# Nanobody substitutions against a bacterial DUF4253 protein

The target is a bacterial DUF4253 domain-containing protein.

Target sequence: MKVPTKNPYEVLGYFGMGGYNDCPLPAEQIAVAKYWYEKHGAVPAVITYDEIEFYVEKPVQTFEEAKKLAVEHYAFCYDIVDQCYGTFEKLADGLYKNIQWYFWWD

Starting nanobody, numbered sequentially along the chain: QVQLVESGGGLVQPGRSLRLSCAASGYNVSNNRMAWYRQAPGKQRELVASIRFRDRTDYADSVKGRFTISRDNGKNTVYLQMNSLKPEDTAVYYCNVPIIDYWGQGTQVTVSS

The two are predicted to dock like this:
């Protein structure tokens, strides 16, 4: 799908994902995605009605950074911890040096 | 740097099985999206199977029930188990990391009497 934007994070505004359960509204998704783009070069790569995958140009290189990032991920998507990884530490381990981030909402 | 090395292809009779392997380095296959594609002579490359977070899988209709994608996280390797092979499965099979559009060199599978 081709979208009229220069900023990769704005693609989330064109897919209409969100607004149910704990999934953020598109405007909230764009704001968080802009923050991660600036900090980590993270761009949306796969978007479905209930999933977002990011490609991450600058993955975190230390476990301490991964733990801080895990808190941000949890604030964006509770299900990634509550229904998937189970703990912040396990999420952090999955983020450590990983060029792919994954989110899913029940 | 990401590298993908496919193996396990060969010549087999119809109805037989093969298991393809894709050994990855520089990319962790655990919980991350991986795919198998194939390309027969004169045709476009087509998706065969994908595996993603929590081992969720998708398959092309032509292979459903016959092929199974899986992975061994300890070996950082993705597999394609191909059962009940048919001549139309003859192709070069490629392992792929979709998020960065990275492809292995491919392994030839030939199904012929």
């Amino acid at each position: 799908m081709k979208v009229p934007t220069k900023n990769p994070y704005e693609v989330l505004g064109y897919f209409g994902m969100g607004g149910y359960n704990d999934c953020p509204l598109p405007a909230e998704q764009i704001a968080v995605a802009k923050y991660w783009y600036e900090k980590h070069g993270a761009v949306p790569a796969v978007i479905t009605y209930d999933e977002i995958e990011f490609y991450v140009e600058k993955p975190v290189q230390t476990f301490e950074e991964a733990k801080k990032l895990a808190v941000e991920h949890y604030a964006f998507c509770y299900d990634i911890v509550d229904q998937c990884y189970g703990t912040f530490e396990k999420l952090a381990d999955g983020l450590y040096k990983n060029i792919q981030w994954y989110f899913w909402w029940d | 740097q990401v590298q993908l090395v496919e193996s396990g292809g060969g010549l087999v009779q119809p109805g037989r099985s093969l298991r393809l392997s894709c050994a990855a380095s520089g990319y962790n296959v655990s919980n991350n999206r991986m795919a198998w594609y194939r390309q027969a002579p004169g045709k476009q490359r087509e998706l065969v199977a994908s595996i993603r977070f929590r081992d969720r899988t998708d398959y092309a209709d032509s292979v459903k029930g016959r092929f199974t994608i899986s992975r061994d996280n300890g070996k950082n390797t993705v597999y394609l188990q191909m059962n009940s092979l048919k001549p139309e499965d003859t192709a070069v099979y490629y392992c792929n990391v979709p998020i960065i559009d990275y492809w292995g060199q491919g392994t030839q599978v030939t199904v012929s009497s």

All structures and binding effects described here come from computational prediction, not from laboratory measurement.

## Round 1: What does Asn32 to Met do in the binder's CDR1?

Prediction: binding is improved, and this variant becomes the parent sequence. Methionine gives up asparagine's hydrogen bond to target Asn98 but still rests against target Gln100. Nearby, binder Tyr27 loses its hydrogen bond to Gln100 while the backbone of binder Asn31 gains one. Binder Arg33 adds contact with target Val46 and a salt bridge to Glu51, so the benefit may come from how the whole loop settles.

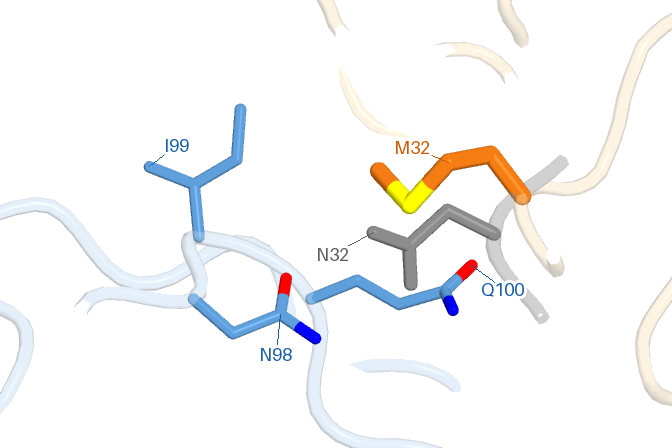
Asn32 to Met beside target Asn98, Ile99 and Gln100, with the old side chain gray, the new one orange and target residues blue. Each close-up shows one of several predicted models, with close polar atoms joined by dashes; the text goes by what most predictions agree on, which may be fewer bonds.

## Round 2: How do binder Arg54 to Ile and Pro98 to Leu fare?

Prediction: the pair ranks below the parent sequence and cannot be placed reliably on the target. Arg54, in CDR2, lies against target Cys84 and donates a hydrogen bond to the Gln83 backbone, which isoleucine's side chain cannot do. Pro98, in CDR3, only grazes target Ala45 and Val46. Either substitution could be responsible.

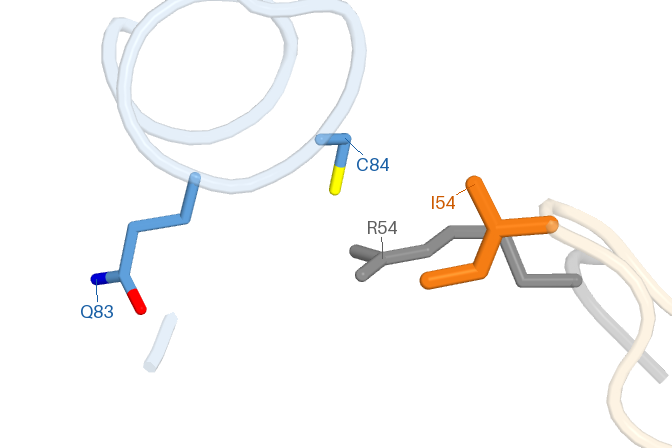
Arg54 to Ile near target Gln83 and Cys84.

## Round 3: What follows from binder Arg33 to Thr?

Prediction: binding is reduced. This CDR1 arginine touches target Val46 and forms salt bridges with Glu51 and Glu53. Short, neutral threonine makes only a backbone hydrogen bond to target Gln100. Binder Asn28 finds new hydrogen bonds to the target backbone at Asp93, Tyr96 and Lys97, but these apparently do not make up for the lost charge pairing.

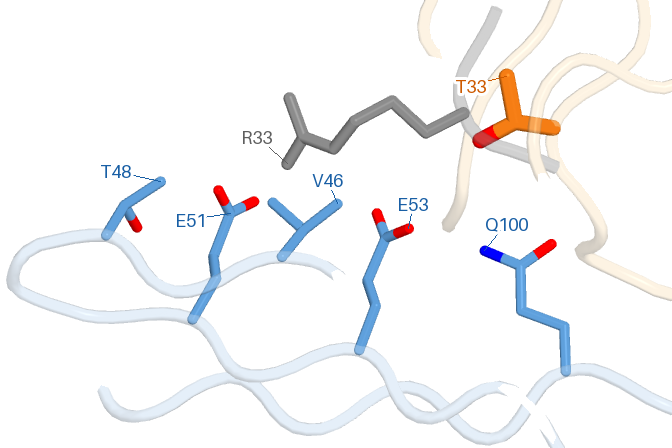
Arg33 to Thr among target Val46, Thr48, Glu51, Glu53 and Gln100.

## Round 4: What is the effect of binder Tyr27 to His?

Prediction: the variant comes out behind, with an uncertain binding position. In the parent sequence, this CDR1 tyrosine leans on target Ile99. Histidine is smaller and more polar and might cover that hydrophobic side chain less well here, though no dependable structure supports that explanation.

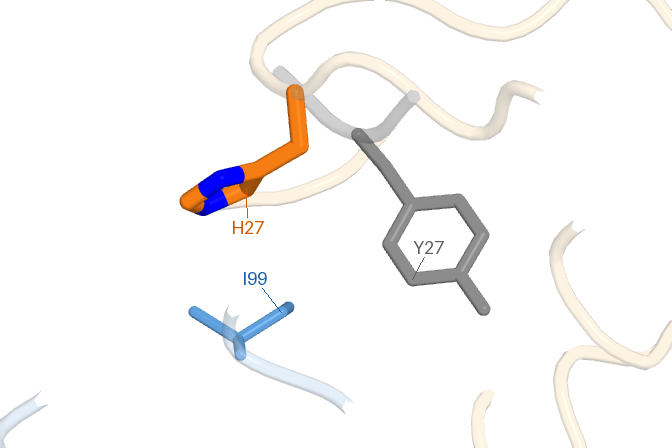
Tyr27 to His beside target Ile99, with the variant overlaid on the parent's pose.

## Round 5: Where do binder Phe53 to Tyr and Pro98 to Ala lead?

Prediction: the pair scores far below the parent sequence, and no convincing complex forms. Phe53, in CDR2, nestles against target Cys84, Tyr85 and Tyr102. An added hydroxyl could be hard to accommodate in this largely hydrophobic patch. Alanine also removes proline's backbone constraint from CDR3, so the cause is unresolved.

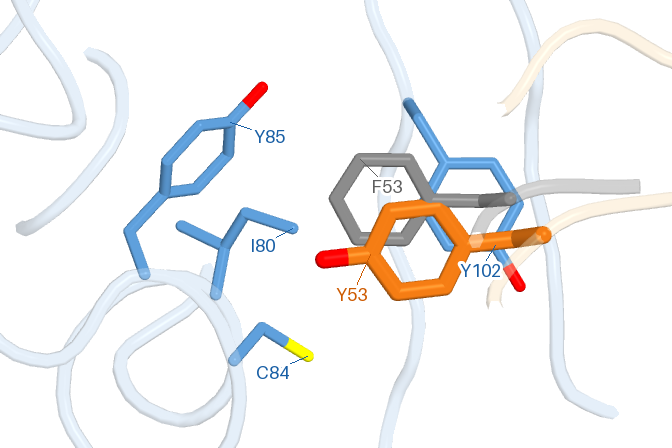
Phe53 to Tyr among target Ile80, Cys84, Tyr85 and Tyr102.

## Round 6: What happens with binder Ile99 to Thr and Asp101 to Lys?

Prediction: binding is reduced, and the docking is unreliable. The binder's Ile99 sits against target Ala45 and Gln100, where threonine would offer a smaller, more polar surface. Asp101 has no consistent target contact, although reversing its charge could affect CDR3 indirectly.

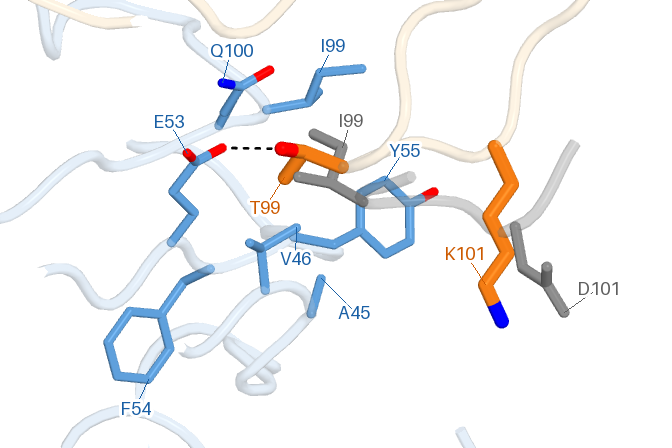
Ile99 to Thr and Asp101 to Lys, with target Ala45, Tyr55, Gln100 and neighbors.

## Round 7: How do binder Arg33 to Tyr and Ile99 to Phe compare?

Prediction: the variant underperforms badly in silico and has no well-defined position on the target. Tyrosine cannot reproduce arginine's salt bridges to target Glu51 and Glu53, while phenylalanine brings a bulky ring to the spot beside target Ala45. Lost charge, crowding or both may be at work.

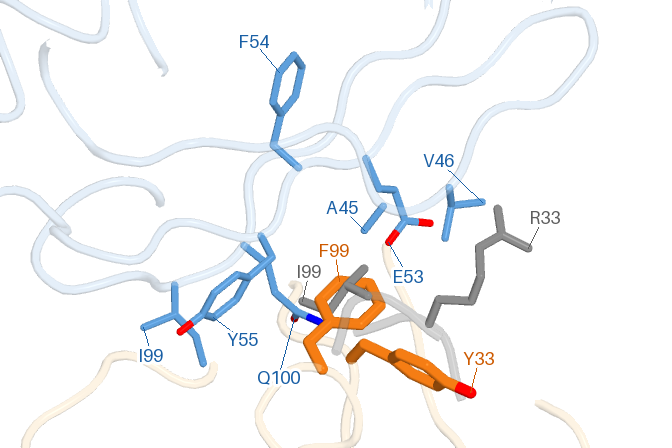
Ile99 to Phe and Arg33 to Tyr, with target Ala45, Val46, Glu53 and neighbors.

## Round 8: What do binder Arg52 to Thr and Phe53 to Pro do?

Prediction: the pair ranks far lower, without a trustworthy bound structure. These substitutions remove the charge that pairs with target Glu51 and the aromatic ring that meets Cys84, Tyr85 and Tyr102. Proline may also distort CDR2.

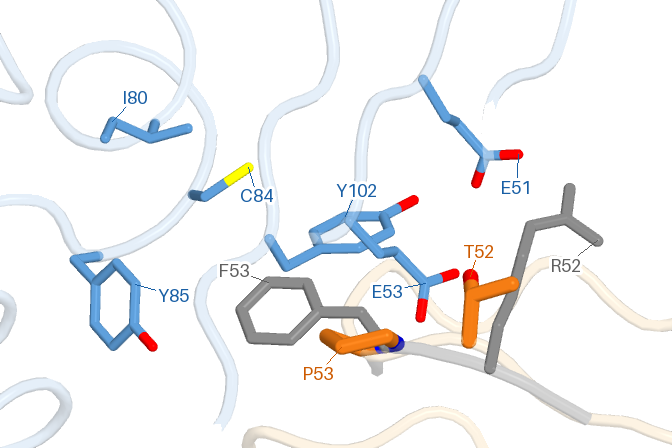
Phe53 to Pro and Arg52 to Thr, with target Glu51, Cys84, Tyr85, Tyr102 and neighbors.

## Round 9: What comes of binder Arg52 to Tyr and Ile99 to Leu?

Prediction: this variant comes out behind. The nanobody shifts, and Tyr52 makes no lasting contact where arginine paired with target Glu51. Leu99 keeps target Gln100 but trades Ala45 for Tyr55. Binder Arg33 also loses its salt bridge to Glu51, suggesting that leaving this acid unpaired is costly, despite new hydrogen bonds from binder Asn28 to the target backbone.

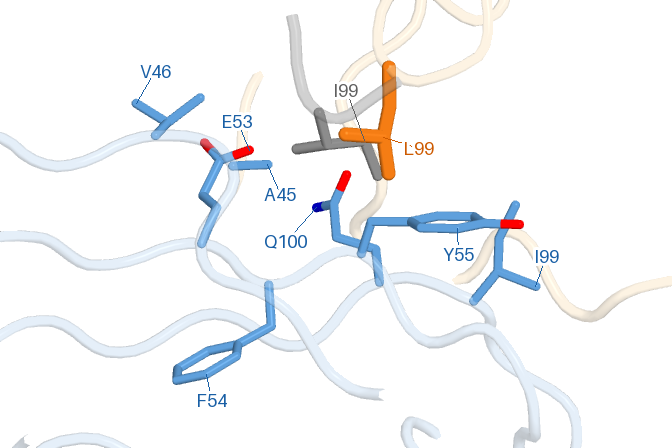
Ile99 to Leu, with target Ala45, Tyr55, Gln100 and neighbors.

## Round 10: How do binder Arg52 to Lys and Pro98 to Val perform?

Prediction: the pair outperforms the parent sequence, and both substitutions are carried forward. Lysine preserves the packing and salt bridge with target Glu51, while valine just brushes target Val46. Binder Arg56 loses contact with target Trp104. These contacts do not explain the gain, and neither substitution can be credited alone.

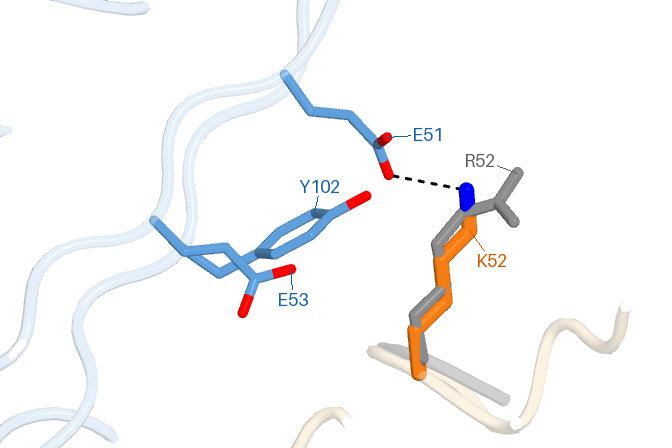
Arg52 to Lys near target Glu51, Glu53 and Tyr102.

## Round 11: What results from binder Arg33 to Ser and Ile100 to Leu?

Prediction: binding is greatly reduced. Serine keeps the backbone hydrogen bond to target Gln100 that Arg33 makes in this parent, but replaces the salt bridges with a hydrogen bond to Glu53. Leu100 retains target Tyr55 and adds target Ile99, and binder Arg56 picks up Glu51 and Tyr102. The loss of Arg33 plausibly outweighs these additions.

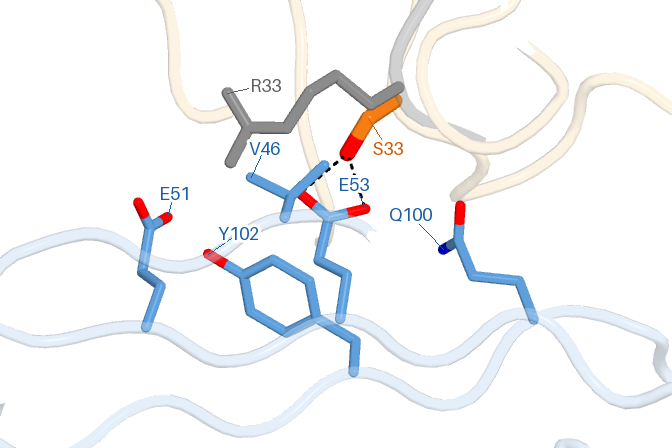
Arg33 to Ser among target Val46, Glu51, Glu53, Gln100 and Tyr102.

## Round 12: What does binder Arg33 to Tyr do by itself?

Prediction: it scores far below the parent sequence, and its placement is doubtful. With nothing else changed, the drop belongs to position 33. A large side chain is evidently not enough: target Glu51 and Glu53 seem to call for arginine's positive charge and flexible reach.

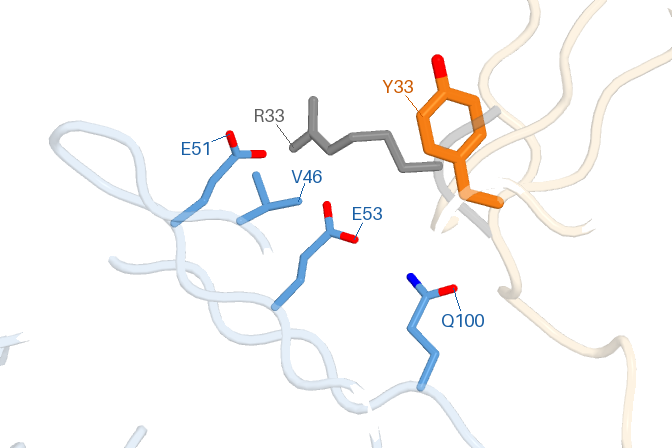
Arg33 to Tyr among target Val46, Glu51, Glu53 and Gln100.

## Round 13: Where do binder Asn31 to Gln and Arg33 to Asn rank?

Prediction: they rank lower. The binder moves, and position 31 exchanges its backbone hydrogen bond to target Gln100 for contact with Tyr85. Asn33 hydrogen bonds to target Glu53 and Gln100, but arginine's salt bridges vanish, as does the one from binder Lys52 to Glu51. Neutral hydrogen bonds again look like a poor replacement.

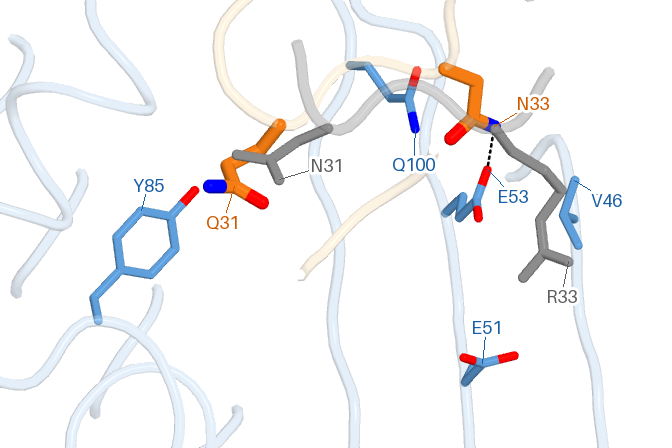
Arg33 to Asn and Asn31 to Gln, with target Val46, Glu51, Glu53, Tyr85 and Gln100.

## Round 14: What happens with binder Arg33 to Thr and Ile99 to Thr?

Prediction: the pair comes out far behind, and no clear binding mode emerges. In this parent, binder Ile99 touches target Ala45, Tyr55, Ile99 and Gln100. Shrinking it while removing the charge at position 33 probably weakens hydrophobic and ionic contacts together.

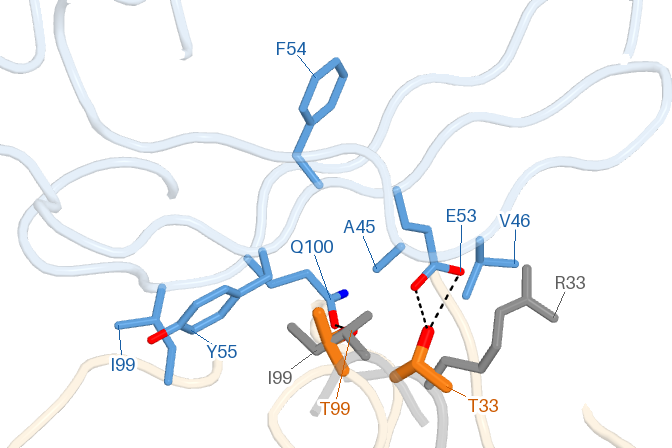
Ile99 to Thr and Arg33 to Thr, with target Ala45, Glu53, Tyr55, Gln100 and neighbors.

## Round 15: How do binder Phe53 to Ile and Ile99 to Leu fare?

Prediction: binding is sharply reduced, and the modelled complex is unreliable. Both positions stay hydrophobic, so shape may matter. Isoleucine lacks the flat ring that meets target Ile80, Cys84, Tyr85 and Tyr102, and leucine branches differently beside target Ala45. Their effects cannot be separated.

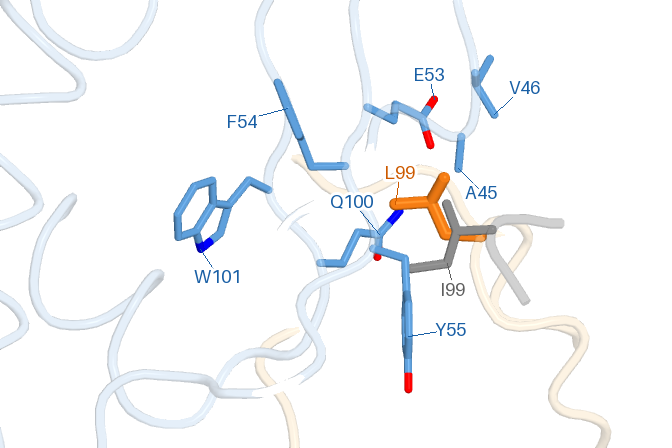
Ile99 to Leu, with target Ala45, Tyr55, Gln100 and neighbors.

## Round 16: What follows from binder Phe53 to Met and Arg54 to Tyr?

Prediction: the variant underperforms the parent sequence. Met53 keeps target Tyr102 but no longer reaches Ile80, Cys84 or Tyr85. Tyr54 touches Cys84, as arginine does. Thinner coverage of the hydrophobic patch is the likelier cause, though neither substitution is tested alone.

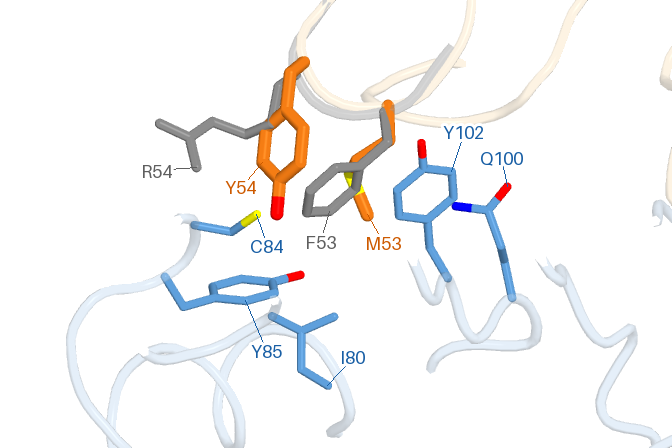
Phe53 to Met and Arg54 to Tyr, with target Ile80, Cys84, Tyr85, Gln100 and Tyr102.

## Round 17: What do binder Tyr27 to His and Asn28 to Thr do?

Prediction: binding is greatly improved, and both substitutions are kept. In this parent, Tyr27 has no stable target contact. His27 settles against target Asn98 and Ile99, hydrogen bonding to Asn98 and to the Ile99 backbone. Position 28 makes no consistent contact before or after.

The same histidine ranks lower in round 4, so its value appears to depend on context. Thr28, the intervening Lys52 and Val98, or some combination may help position it.

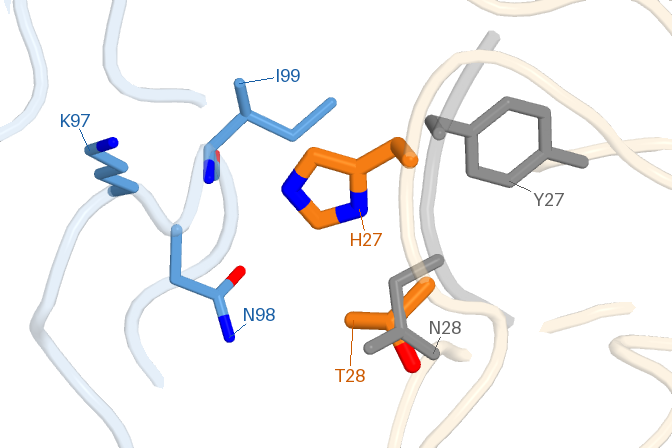
Tyr27 to His and Asn28 to Thr beside target Lys97, Asn98 and Ile99.

## What this target wants from a binder

The best design comes from round 17 and carries His27, Thr28, Met32, Lys52 and Val98. It ranks far above the starting nanobody, with a confidently predicted interface.

Final sequence: QVQLVESGGGLVQPGRSLRLSCAASGHTVSNMRMAWYRQAPGKQRELVASIKFRDRTDYADSVKGRFTISRDNGKNTVYLQMNSLKPEDTAVYYCNVVIIDYWGQGTQVTVSS

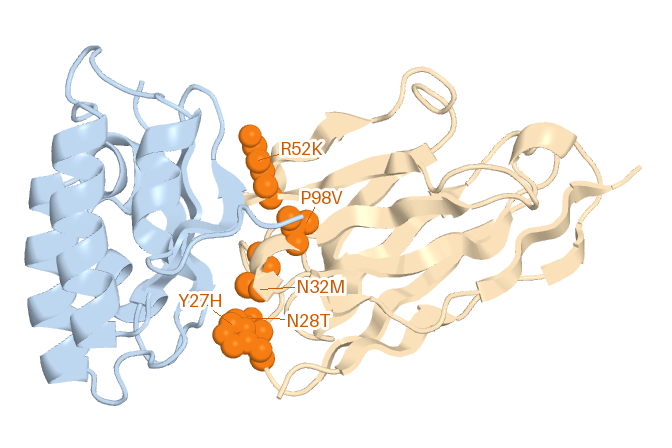
The final complex, with the target pale blue, the binder pale orange and side chains that differ from the start as orange spheres.

The predictions favor positive charge facing target Glu51 and Glu53. Binder Arg33 has the firmest support, since every variant replacing it ranks lower. Position 52 pairs with Glu51 as either arginine or lysine.

They also favor well-fitted hydrophobic side chains: binder Phe53 against target Ile80, Cys84, Tyr85 and Tyr102, binder Ile99 against Ala45 and Tyr55, and binder Ile100 against Tyr55. Binder Arg54 adds contact with Cys84 and the Gln83 backbone. The evidence at these positions comes only from paired substitutions.

Along the target's Asn98 to Gln100 stretch, the preferred CDR1 combines Met32, a hydrogen-bonding His27 accompanied by Thr28, and backbone hydrogen bonds from positions 31 and 33 to Gln100.

The predictions argue against neutral residues at binder positions 33 and 52, and against reshaping Phe53 or Ile99, even with chemically similar side chains.